Designing an antibody Fv against ribonuclease VapC

The surface our antibody covers on the bacterial ribonuclease VapC is made of two loops and the helices beside them. The loops offer proline, leucine and valine side chains and exposed backbone, while the helices add acidic residues and arginines.

The target sequence: MIVVDSDVLAYLHLPGEFTDEAERLLEADSDWHVPILWRSEFRNILAGYLRRGVLSFDRACAIQREAEELLNGGEHEVDSMQVLELVRASDCSAYDCEFAAVAQALGATLVTTDAKLLKAFPAITRSLVAR

The starting Fv: VH: EVQLVESGGGLVQPGRSLRLSCTASGFTANVREISWVRQAPGKGLEWVAEIEKRLKLIHTEYAESVKGRFTISRDDSKSIVYLQMNSLRTEDTALYYCTRFMFKKIPGSDSEIAVMYVWGKGTTVTVSS VL: DIQMTQSPSSVSASVGDRVTITCRASQSISNLLNWYQQKPGKAPKLLIYAASQLESGVPSRFSGSGSGTDFTLTISSLQPEDFASYFCQQYHNVRWTFGGGTKVEME

Structure prediction before any mutation:
Amino acid sequence: MIVVDSDVLAYLHLPGEFTDEAERLLEADSDWHVPILWRSEFRNILAGYLRRGVLSFDRACAIQREAEELLNGGEHEVDSMQVLELVRASDCSAYDCEFAAVAQALGATLVTTDAKLLKAFPAITRSLVAR
Amino acid sequence: EVQLVESGGGLVQPGRSLRLSCTASGFTANVREISWVRQAPGKGLEWVAEIEKRLKLIHTEYAESVKGRFTISRDDSKSIVYLQMNSLRTEDTALYYCTRFMFKKIPGSDSEIAVMYVWGKGTTVTVSS
Amino acid sequence: DIQMTQSPSSVSASVGDRVTITCRASQSISNLLNWYQQKPGKAPKLLIYAASQLESGVPSRFSGSGSGTDFTLTISSLQPEDFASYFCQQYHNVRWTFGGGTKVEME
């Protein structure tokens, strides 16, 4: 069981620089966990693609449905005070700290490409790329 | 590193059919998202068709010049993409490349751009009577 | 579909020359334009992405500029290995469009 951030999900569902790494990660461990915030972040990523004309509306909708199906049963609410403690202990945004909070609550590793998360929480994070 | 290899080109008469194959090799061995691009002798590049798979969903797109005549498909167990070319015309004569694309992050931006970043060597299709 | 008009169709030039190639889109594409180099008998390769970003391993004598509808590729001092064809490209609504190409030839 692992926690992933929204960029790892984007690499899995959209052809990006680290899509191969994200697919290998899914093959190695298919039990993925996220804070419920992930829905809003992922929709915002897709909204950007729609505005730039990179994805059709139907394709963006299909991608969001596939991501929600993958993460069914793996979405978590986070404790606000735990998130704020992680914010206080780091330079990371509250949004990023929600992913770290899920990892702490589950005793799982957070897989990310975010250098700030990797630096701030080395005991609970692992790089997607270095793996 | 991903390497793409095309095959199945040849000489055919107008109105006949031909099937091209694109295979992936290297560490990942997956074709994933593939476009076909053709280049007529002495001419520029023309996009033909593309196929993408997202978990359970397959998306295909076609250039208007080939829509209804060409079909792109995949066999993931063999890591192969096919381009079935029916009702071939002389204007379909070209070197056919398969290419892999991605959405590449733009430095200093939250935006991405689509790029064709791996190309095969091409396979030649000649349509003549 | 977005049309890409590329000019000139060919350039005769010598080693050391400055070469400029232009590409015009039929509507605004922001900075979402790529340039590819195709050497004779070879597949194209990505040279510049997002109008101005050099792909890894591309020499600094190549530069790109422009936004909206008008884009330029510049080779500041032509080298022997730069005699090739160059293509601009864009992607919109899941459709790829290339410019007609520019062949850079030895004078």
């Amino acid at each position: 069981m692992i926690v992933v951030d929204s960029d790892v999900l984007a690499y899995l569902h959209l052809p990006g620089e680290f899509t191969d790494e994200a697919e290998r990660l899914l093959e190695a461990d298919s039990d993925w966990h996220v804070p419920i915030l992930w829905r809003s972040e992922f929709r915002n990523i897709l909204a950007g693609y729609l505005r730039r004309g990179v994805l059709s509306f139907d394709r963006a909708c299909a991608i969001q449905r596939e991501a929600e199906e993958l993460l069914n049963g793996g979405e978590h609410e986070v404790d606000s005070m735990q998130v704020l403690e992680l914010v206080r202990a780091s330079d990371c945004s509250a949004y990023d700290c929600e992913f770290a909070a899920v990892a702490q609550a589950l005793g799982a590793t957070l897989v990310t490409t975010d250098a700030k998360l990797l630096k701030a929480f080395p005991a609970i994070t692992r790089s997607l790329v270095a793996r | 590193e991903v390497q793409l290899v095309e095959s199945g080109g040849g000489l055919v008469q107008p109105g006949r059919s031909l099937r091209l194959s694109c295979t992936a090799s290297g560490f990942t061995a997956n074709v994933r998202e593939i476009s076909w691009v053709r280049q007529a002798p002495g001419k520029g590049l023309e996009w033909v068709a593309e196929i993408e798979k997202r978990l359970k969903l397959i998306h295909t797109e076609y250039a208007e010049s080939v829509k209804g005549r060409f079909t792109i498909s995949r066999d993931d167990s063999k890591s192969i993409v096919y381009l079935q070319m029916n009702s071939l015309r002389t204007e379909d004569t070209a070197l056919y490349y398969c290419t892999r694309f991605m959405f590449k992050k733009i430095p200093g931006s939250d935006s991405e751009i689509a790029v064709m970043y791996v190309w095969g060597k091409g396979t030649t299709v000649t349509v003549s009577s | 579909d977005i049309q890409m008009t590329q000019s000139p169709s060919s350039v005769s030039a010598s080693v050391g020359d400055r070469v400029t190639i232009t590409c015009r889109a039929s509507q605004s594409i922001s900075n979402l334009l790529n340039w590819y180099q195709q050497k004779p008998g070879k597949a194209p390769k990505l040279l510049i992405y997002a109008a101005s970003q050099l792909e890894s391993g591309v020499p600094s004598r190549f530069s790109g500029s422009g936004s909206g509808t008008d884009f330029t590729l510049t080779i500041s001092s032509l080298q022997p290995e730069d005699f090739a064809s160059y293509f601009c490209q864009q992607y919109h609504n899941v459709r790829w469009t290339f410019g007609g190409g520019t062949k850079v030839e030895m004078e």

Binder residues carry H: for the heavy chain or L: for the light, numbered sequentially along each, and target residues have no prefix. Every structure and outcome here comes from computation, with no affinity measured.

At the start, our working design rests H:F103 on L14, P15, Y49 and L55. Around it are salt bridges from H:R32 to D20 and E23, H:R100 to D20, H:E52 to R59, and H:E112 to R52.

(1) We begin in CDR-H3 with H:F101M/H:F103H, which is predicted to be deleterious. H:M101 lets go of P15. H:H103 touches P15 and G16, but lacks the phenylalanine's contacts with L14, Y49 and L55 and its backbone hydrogen bond to P15. A smaller, polar ring probably suits this hydrophobic patch less well, though either change could contribute.

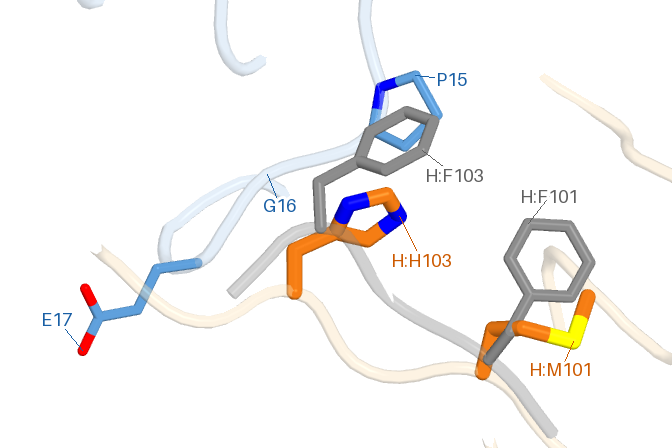
H:F101M/H:F103H near P15, G16 and E17, with the old binder laid onto the new pose, old side chains gray, new ones orange and target residues blue. Only one of the repeated predictions is pictured each time, with dashes for its possible hydrogen bonds; the discussion ignores those that don't recur across predictions.

(2) With H:R54Q/H:F103H, predicted binding is greatly reduced. The original arginine, in CDR-H2, lies against H13 and P15, so both changes alter residues that hold the same target loop. The mutant cannot be placed reliably, leaving its contacts unknown.

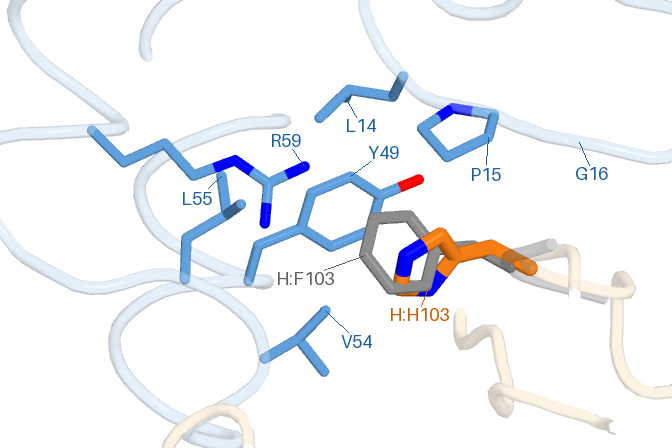
H:F103H with target L14, P15, G16, Y49, V54, L55 and R59.

(3) H:T28D/H:L55I/H:L57R is predicted to impair binding. H:D28 puts a negative charge beside D20, where threonine had packed, and H:I55 trades H13 and E66 for L12. H:R57 leaves A62 and forms a salt bridge with E66, while the bridge from H:R100 to D20 disappears. Repulsion at D20 may be part of the cost.

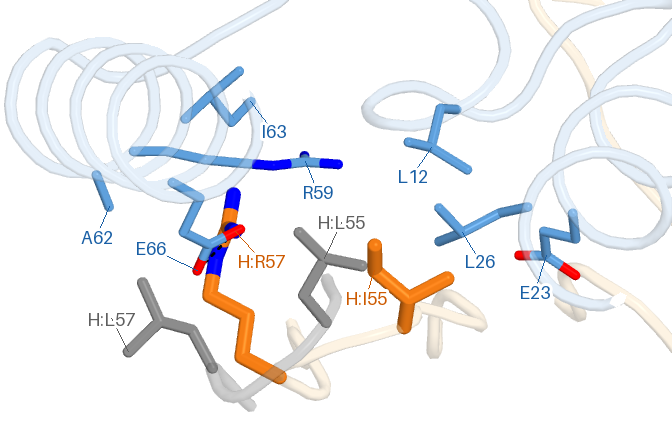
H:L55I/H:L57R with target residues including L12, A62, I63 and E66.

(4) Next comes H:R54K/L:V94A, predicted to be harmful. Lysine keeps the charge and the H13 contact but shifts from P15 to L14. In CDR-L3, alanine still grazes V54 and R59 but no longer reaches S56. These small differences do not clearly explain the result.

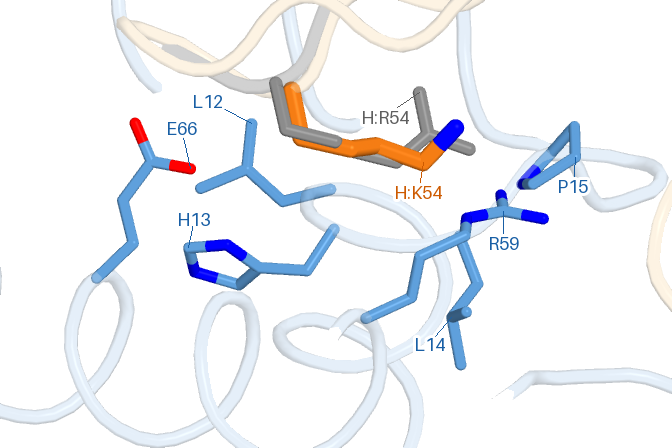
H:R54K beside target L12 through P15, R59 and E66.

(5) H:R100Y/H:F103V is predicted to be strongly deleterious. No dependable pose emerges, so we reason from what is removed. Tyrosine cannot replace the arginine's salt bridge to D20, and valine is probably too short to span L14, P15, Y49 and L55 as phenylalanine does.

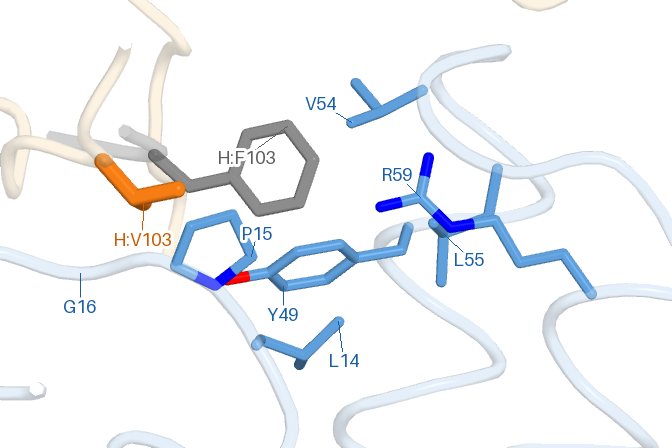
H:F103V laid onto the earlier design's pose, near L14, P15, Y49 and L55.

(6) For H:S111Y/L:H92Y, predicted binding is reduced. H:Y111 rests against R52, as the serine already does, and L:Y92 settles onto G53, which the histidine only brushes. The larger rings find no new partners, but the contacts show no clear cause for the loss.

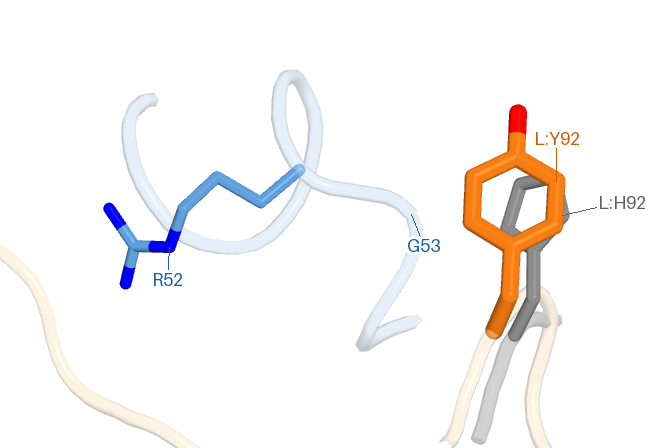
L:H92Y beside target R52 and G53.

(7) H:R54K/L:Y91G is predicted to impair binding severely, and its pose is uncertain. Glycine removes the CDR-L3 ring that lies against V54 and may loosen that loop. Since mutant 4 shares the lysine and fares less badly, the glycine is a plausible source of the extra damage.

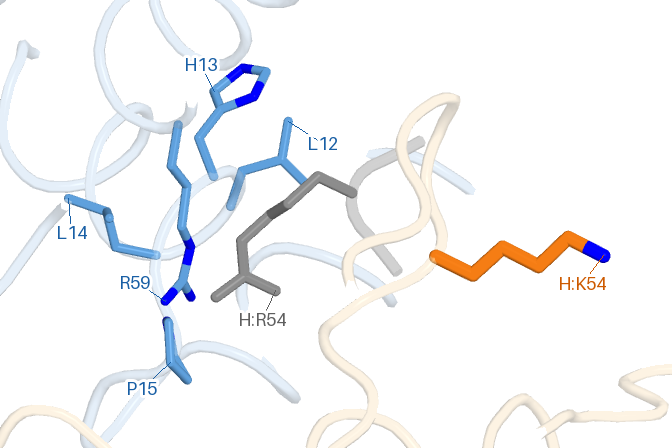
H:R54K laid onto the earlier design's pose, near L12 through P15 and R59.

(8) H:F27E/H:K105F is predicted to be harmful. In CDR-H1, glutamate gives up the phenylalanine's packing against R24 without forming a steady salt bridge in return. H:F105 loses the lysine's faint contacts with D7 and Y11. A new bridge from H:K104 to E17 apparently does not compensate.

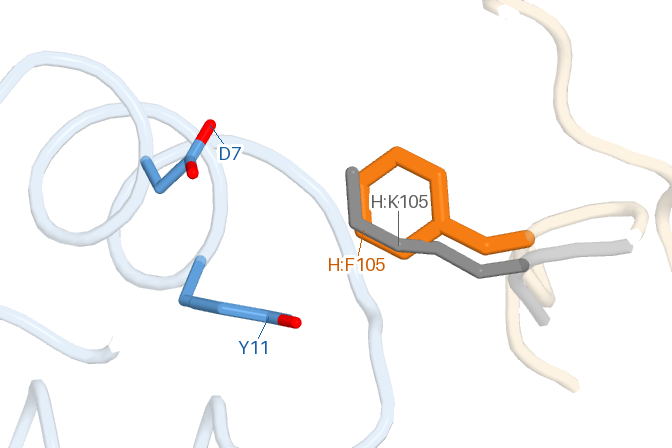
H:K105F with target D7 and Y11.

(9) H:R54H/H:E112V is predicted to improve binding. Where arginine leans on H13 and P15, histidine hydrogen-bonds to the H13 backbone and to R59, and touches I63. H:V112 keeps the Y49 contact while giving up the R52 salt bridge. A compact, largely neutral ring may suit the neighborhood of R59 better than a positive side chain, though we cannot separate the two changes. Both enter the working design.

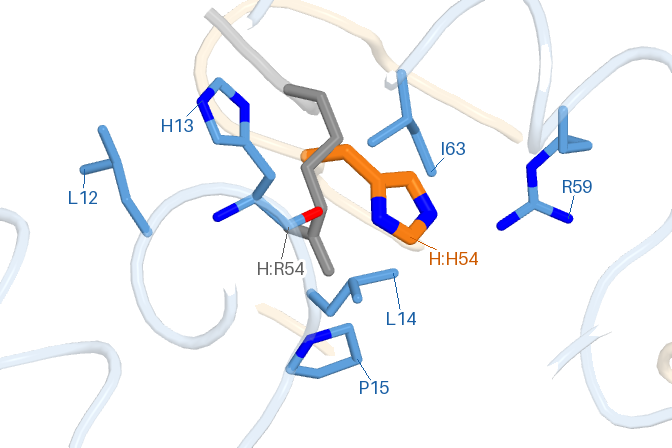
H:R54H among target L12 through P15, R59 and I63.

(10) With H:E52V/L:Y91R, predicted binding is sharply reduced. Valine removes the salt bridge to R59, while L:R91 abandons the tyrosine's contact with V54 and brings a positive charge close to R59. That target arginine thus loses a partner and gains a likely source of repulsion.

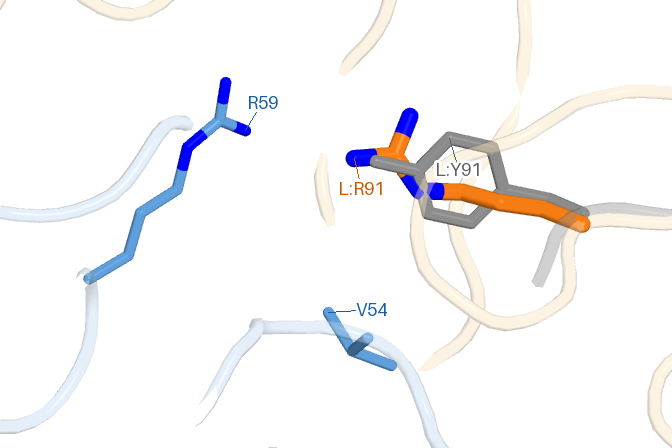
L:Y91R near target V54 and R59.

(11) H:R100E/H:F101L/L:Y91F is predicted to be deleterious. H:L101 still skims P15 and L:F91 still lies against V54. The charge reversal, however, removes a salt bridge to D20, making it the likeliest contributor. CDR-H2 also loses contacts with A62, I63 and E66, although CDR-H1 gains some elsewhere.

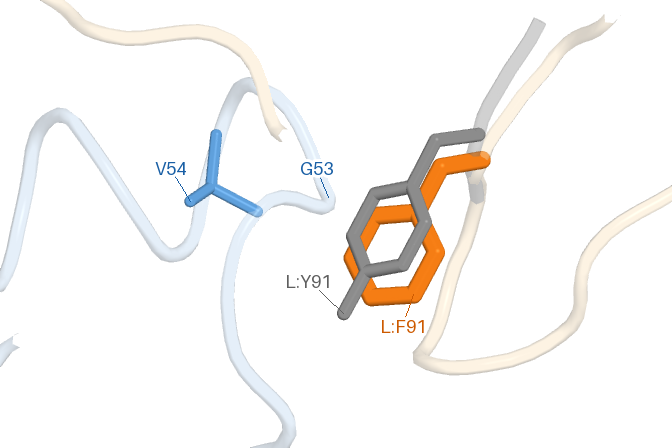
L:Y91F beside target G53 and V54.

(12) H:R32L/H:K56V is predicted to impair binding. H:R32 touches T19 and pairs with both D20 and E23, whereas leucine holds none of them. H:V56 preserves the lysine's backbone hydrogen bond to E66, which points to the missing arginine as the probable cost.

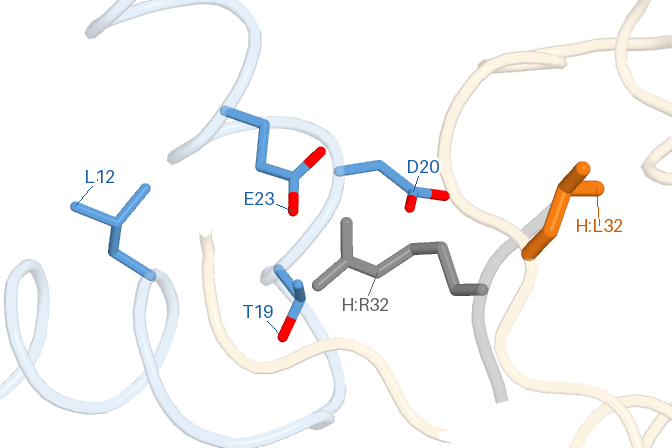
H:R32L with target L12, T19, D20 and E23.

(13) Now take H:H54Q/H:V112T, which is predicted to be harmful. Glutamine merely rests on H13, losing the histidine's hydrogen bonds and its I63 contact. Threonine replaces the valine's packing against Y49 with a hydrogen bond. Being polar seems insufficient at H:54, though the threonine may share responsibility.

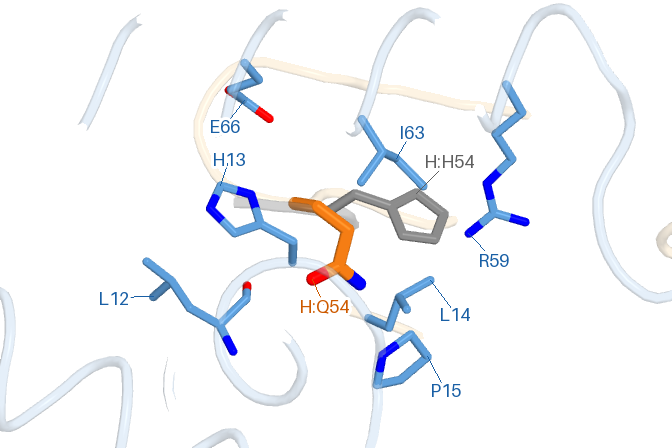
H:H54Q among target residues including H13, R59 and I63.

(14) H:I113V/L:V94E is predicted to be beneficial. Neither residue at H:113 has a lasting target contact. At L:94, a valine that hardly reaches R59 becomes a glutamate that forms a salt bridge with it and hydrogen-bonds to the S56 backbone. That probably drives the gain, although H:K56 also pairs with E69 and H:H54 loses its hydrogen bonds in this model. We carry both changes forward.

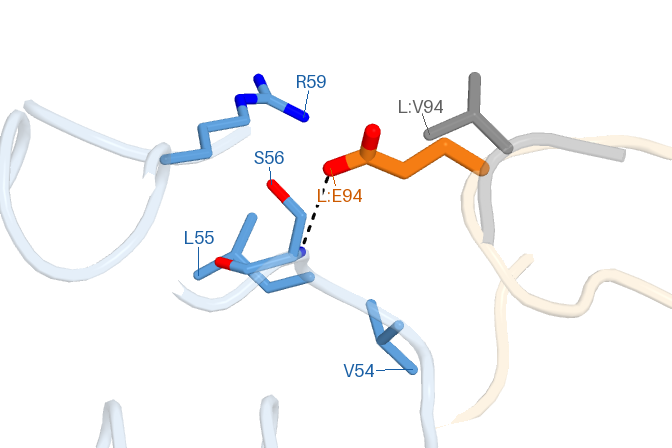
L:V94E beside target V54, L55, S56 and R59.

(15) With H:E33Q/H:E52V/L:N31D, predicted binding is improved. H:Q33 stays on P15 while removing a negative charge near E23. H:V52 also stays on P15 but gives up its bridge to R59. In CDR-L1, aspartate pairs with R52, where asparagine had no steady partner. We saw H:E52V in mutant 10; it may be tolerable here because L:E94 now serves R59 and L:Y91 is intact. All three changes join the working design.

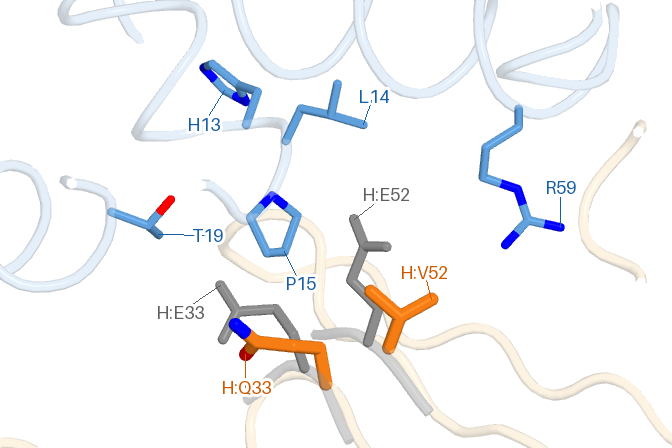
H:E33Q/H:E52V with target H13, L14, P15, T19 and R59.

(16) H:D110F/H:S111L/L:H92R is predicted to be neutral. H:F110 loses a marginal contact with Y49, and H:L111 still touches R52 but lacks the serine's hydrogen bond. L:R92 turns the histidine's glancing contacts into packing against G53 and a hydrogen bond to the R52 backbone. Gains and losses may cancel, and the working design stays as it is.

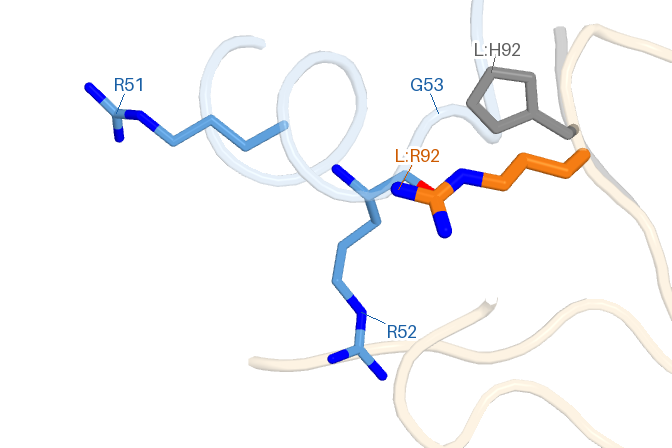
L:H92R beside target R51, R52 and G53.

(17) For H:L57R/L:L32Y, predicted binding is reduced. H:L57 lies along A62, I63 and E66, but arginine keeps only A62. L:Y32 still contacts R52, while H:S111 loses its packing there and L:S30 its hydrogen bond. Poorer fit on the helix and crowding around R52 are both plausible.

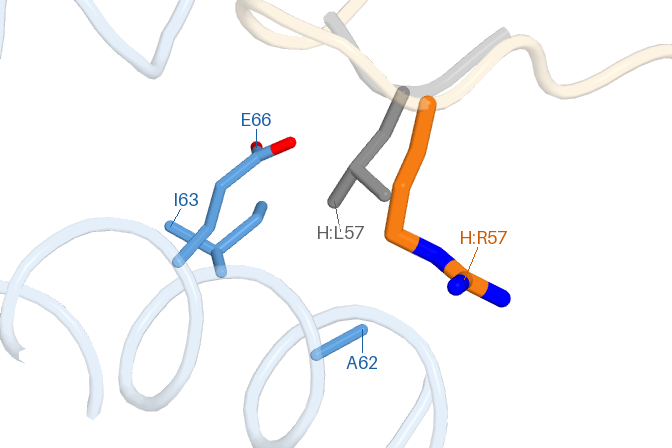
H:L57R against target A62, I63 and E66.

The best design overall is mutant 15, which carries H:E33Q/H:E52V/H:R54H/H:E112V/H:I113V/L:N31D/L:V94E. Its predicted binding is greatly improved over the start, and its interface is modelled with confidence.

Its sequence: VH: EVQLVESGGGLVQPGRSLRLSCTASGFTANVRQISWVRQAPGKGLEWVAEIVKHLKLIHTEYAESVKGRFTISRDDSKSIVYLQMNSLRTEDTALYYCTRFMFKKIPGSDSVVAVMYVWGKGTTVTVSS VL: DIQMTQSPSSVSASVGDRVTITCRASQSISDLLNWYQQKPGKAPKLLIYAASQLESGVPSRFSGSGSGTDFTLTISSLQPEDFASYFCQQYHNERWTFGGGTKVEME

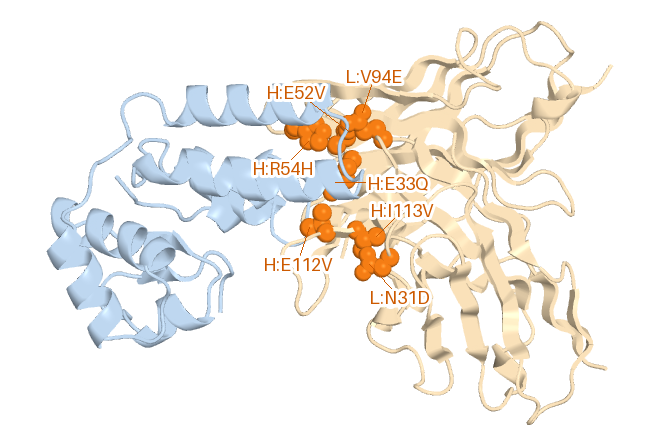
The whole final complex, with the target pale blue, the binder pale orange and side chains that differ from the start as orange spheres.

So what does VapC want from a binder? The predictions favor hydrophobic cover over its loops, with phenylalanine at H:103 against L14, P15 and V54, and valine at H:112 against Y49 and V54. Nearby, they favor histidine at H:54, between H13, R59 and I63, and leucines at H:55 and H:57 along the helices.

Around that center, they favor matching each charge locally. Arginines at H:32 and H:100 face the acidic patch of D20 and E23, while L:D31 pairs with R52 and L:E94 with R59. With those partners in place, uncharged residues at H:33 and H:52 can cover P15.

The predictions disfavor mutants that put an acid beside D20 or an arginine at L:91 near R59, shrink H:F103, strip the ring from L:Y91, or replace H:L57 with arginine. Because every mutant combines changes, each single-position preference remains an inference.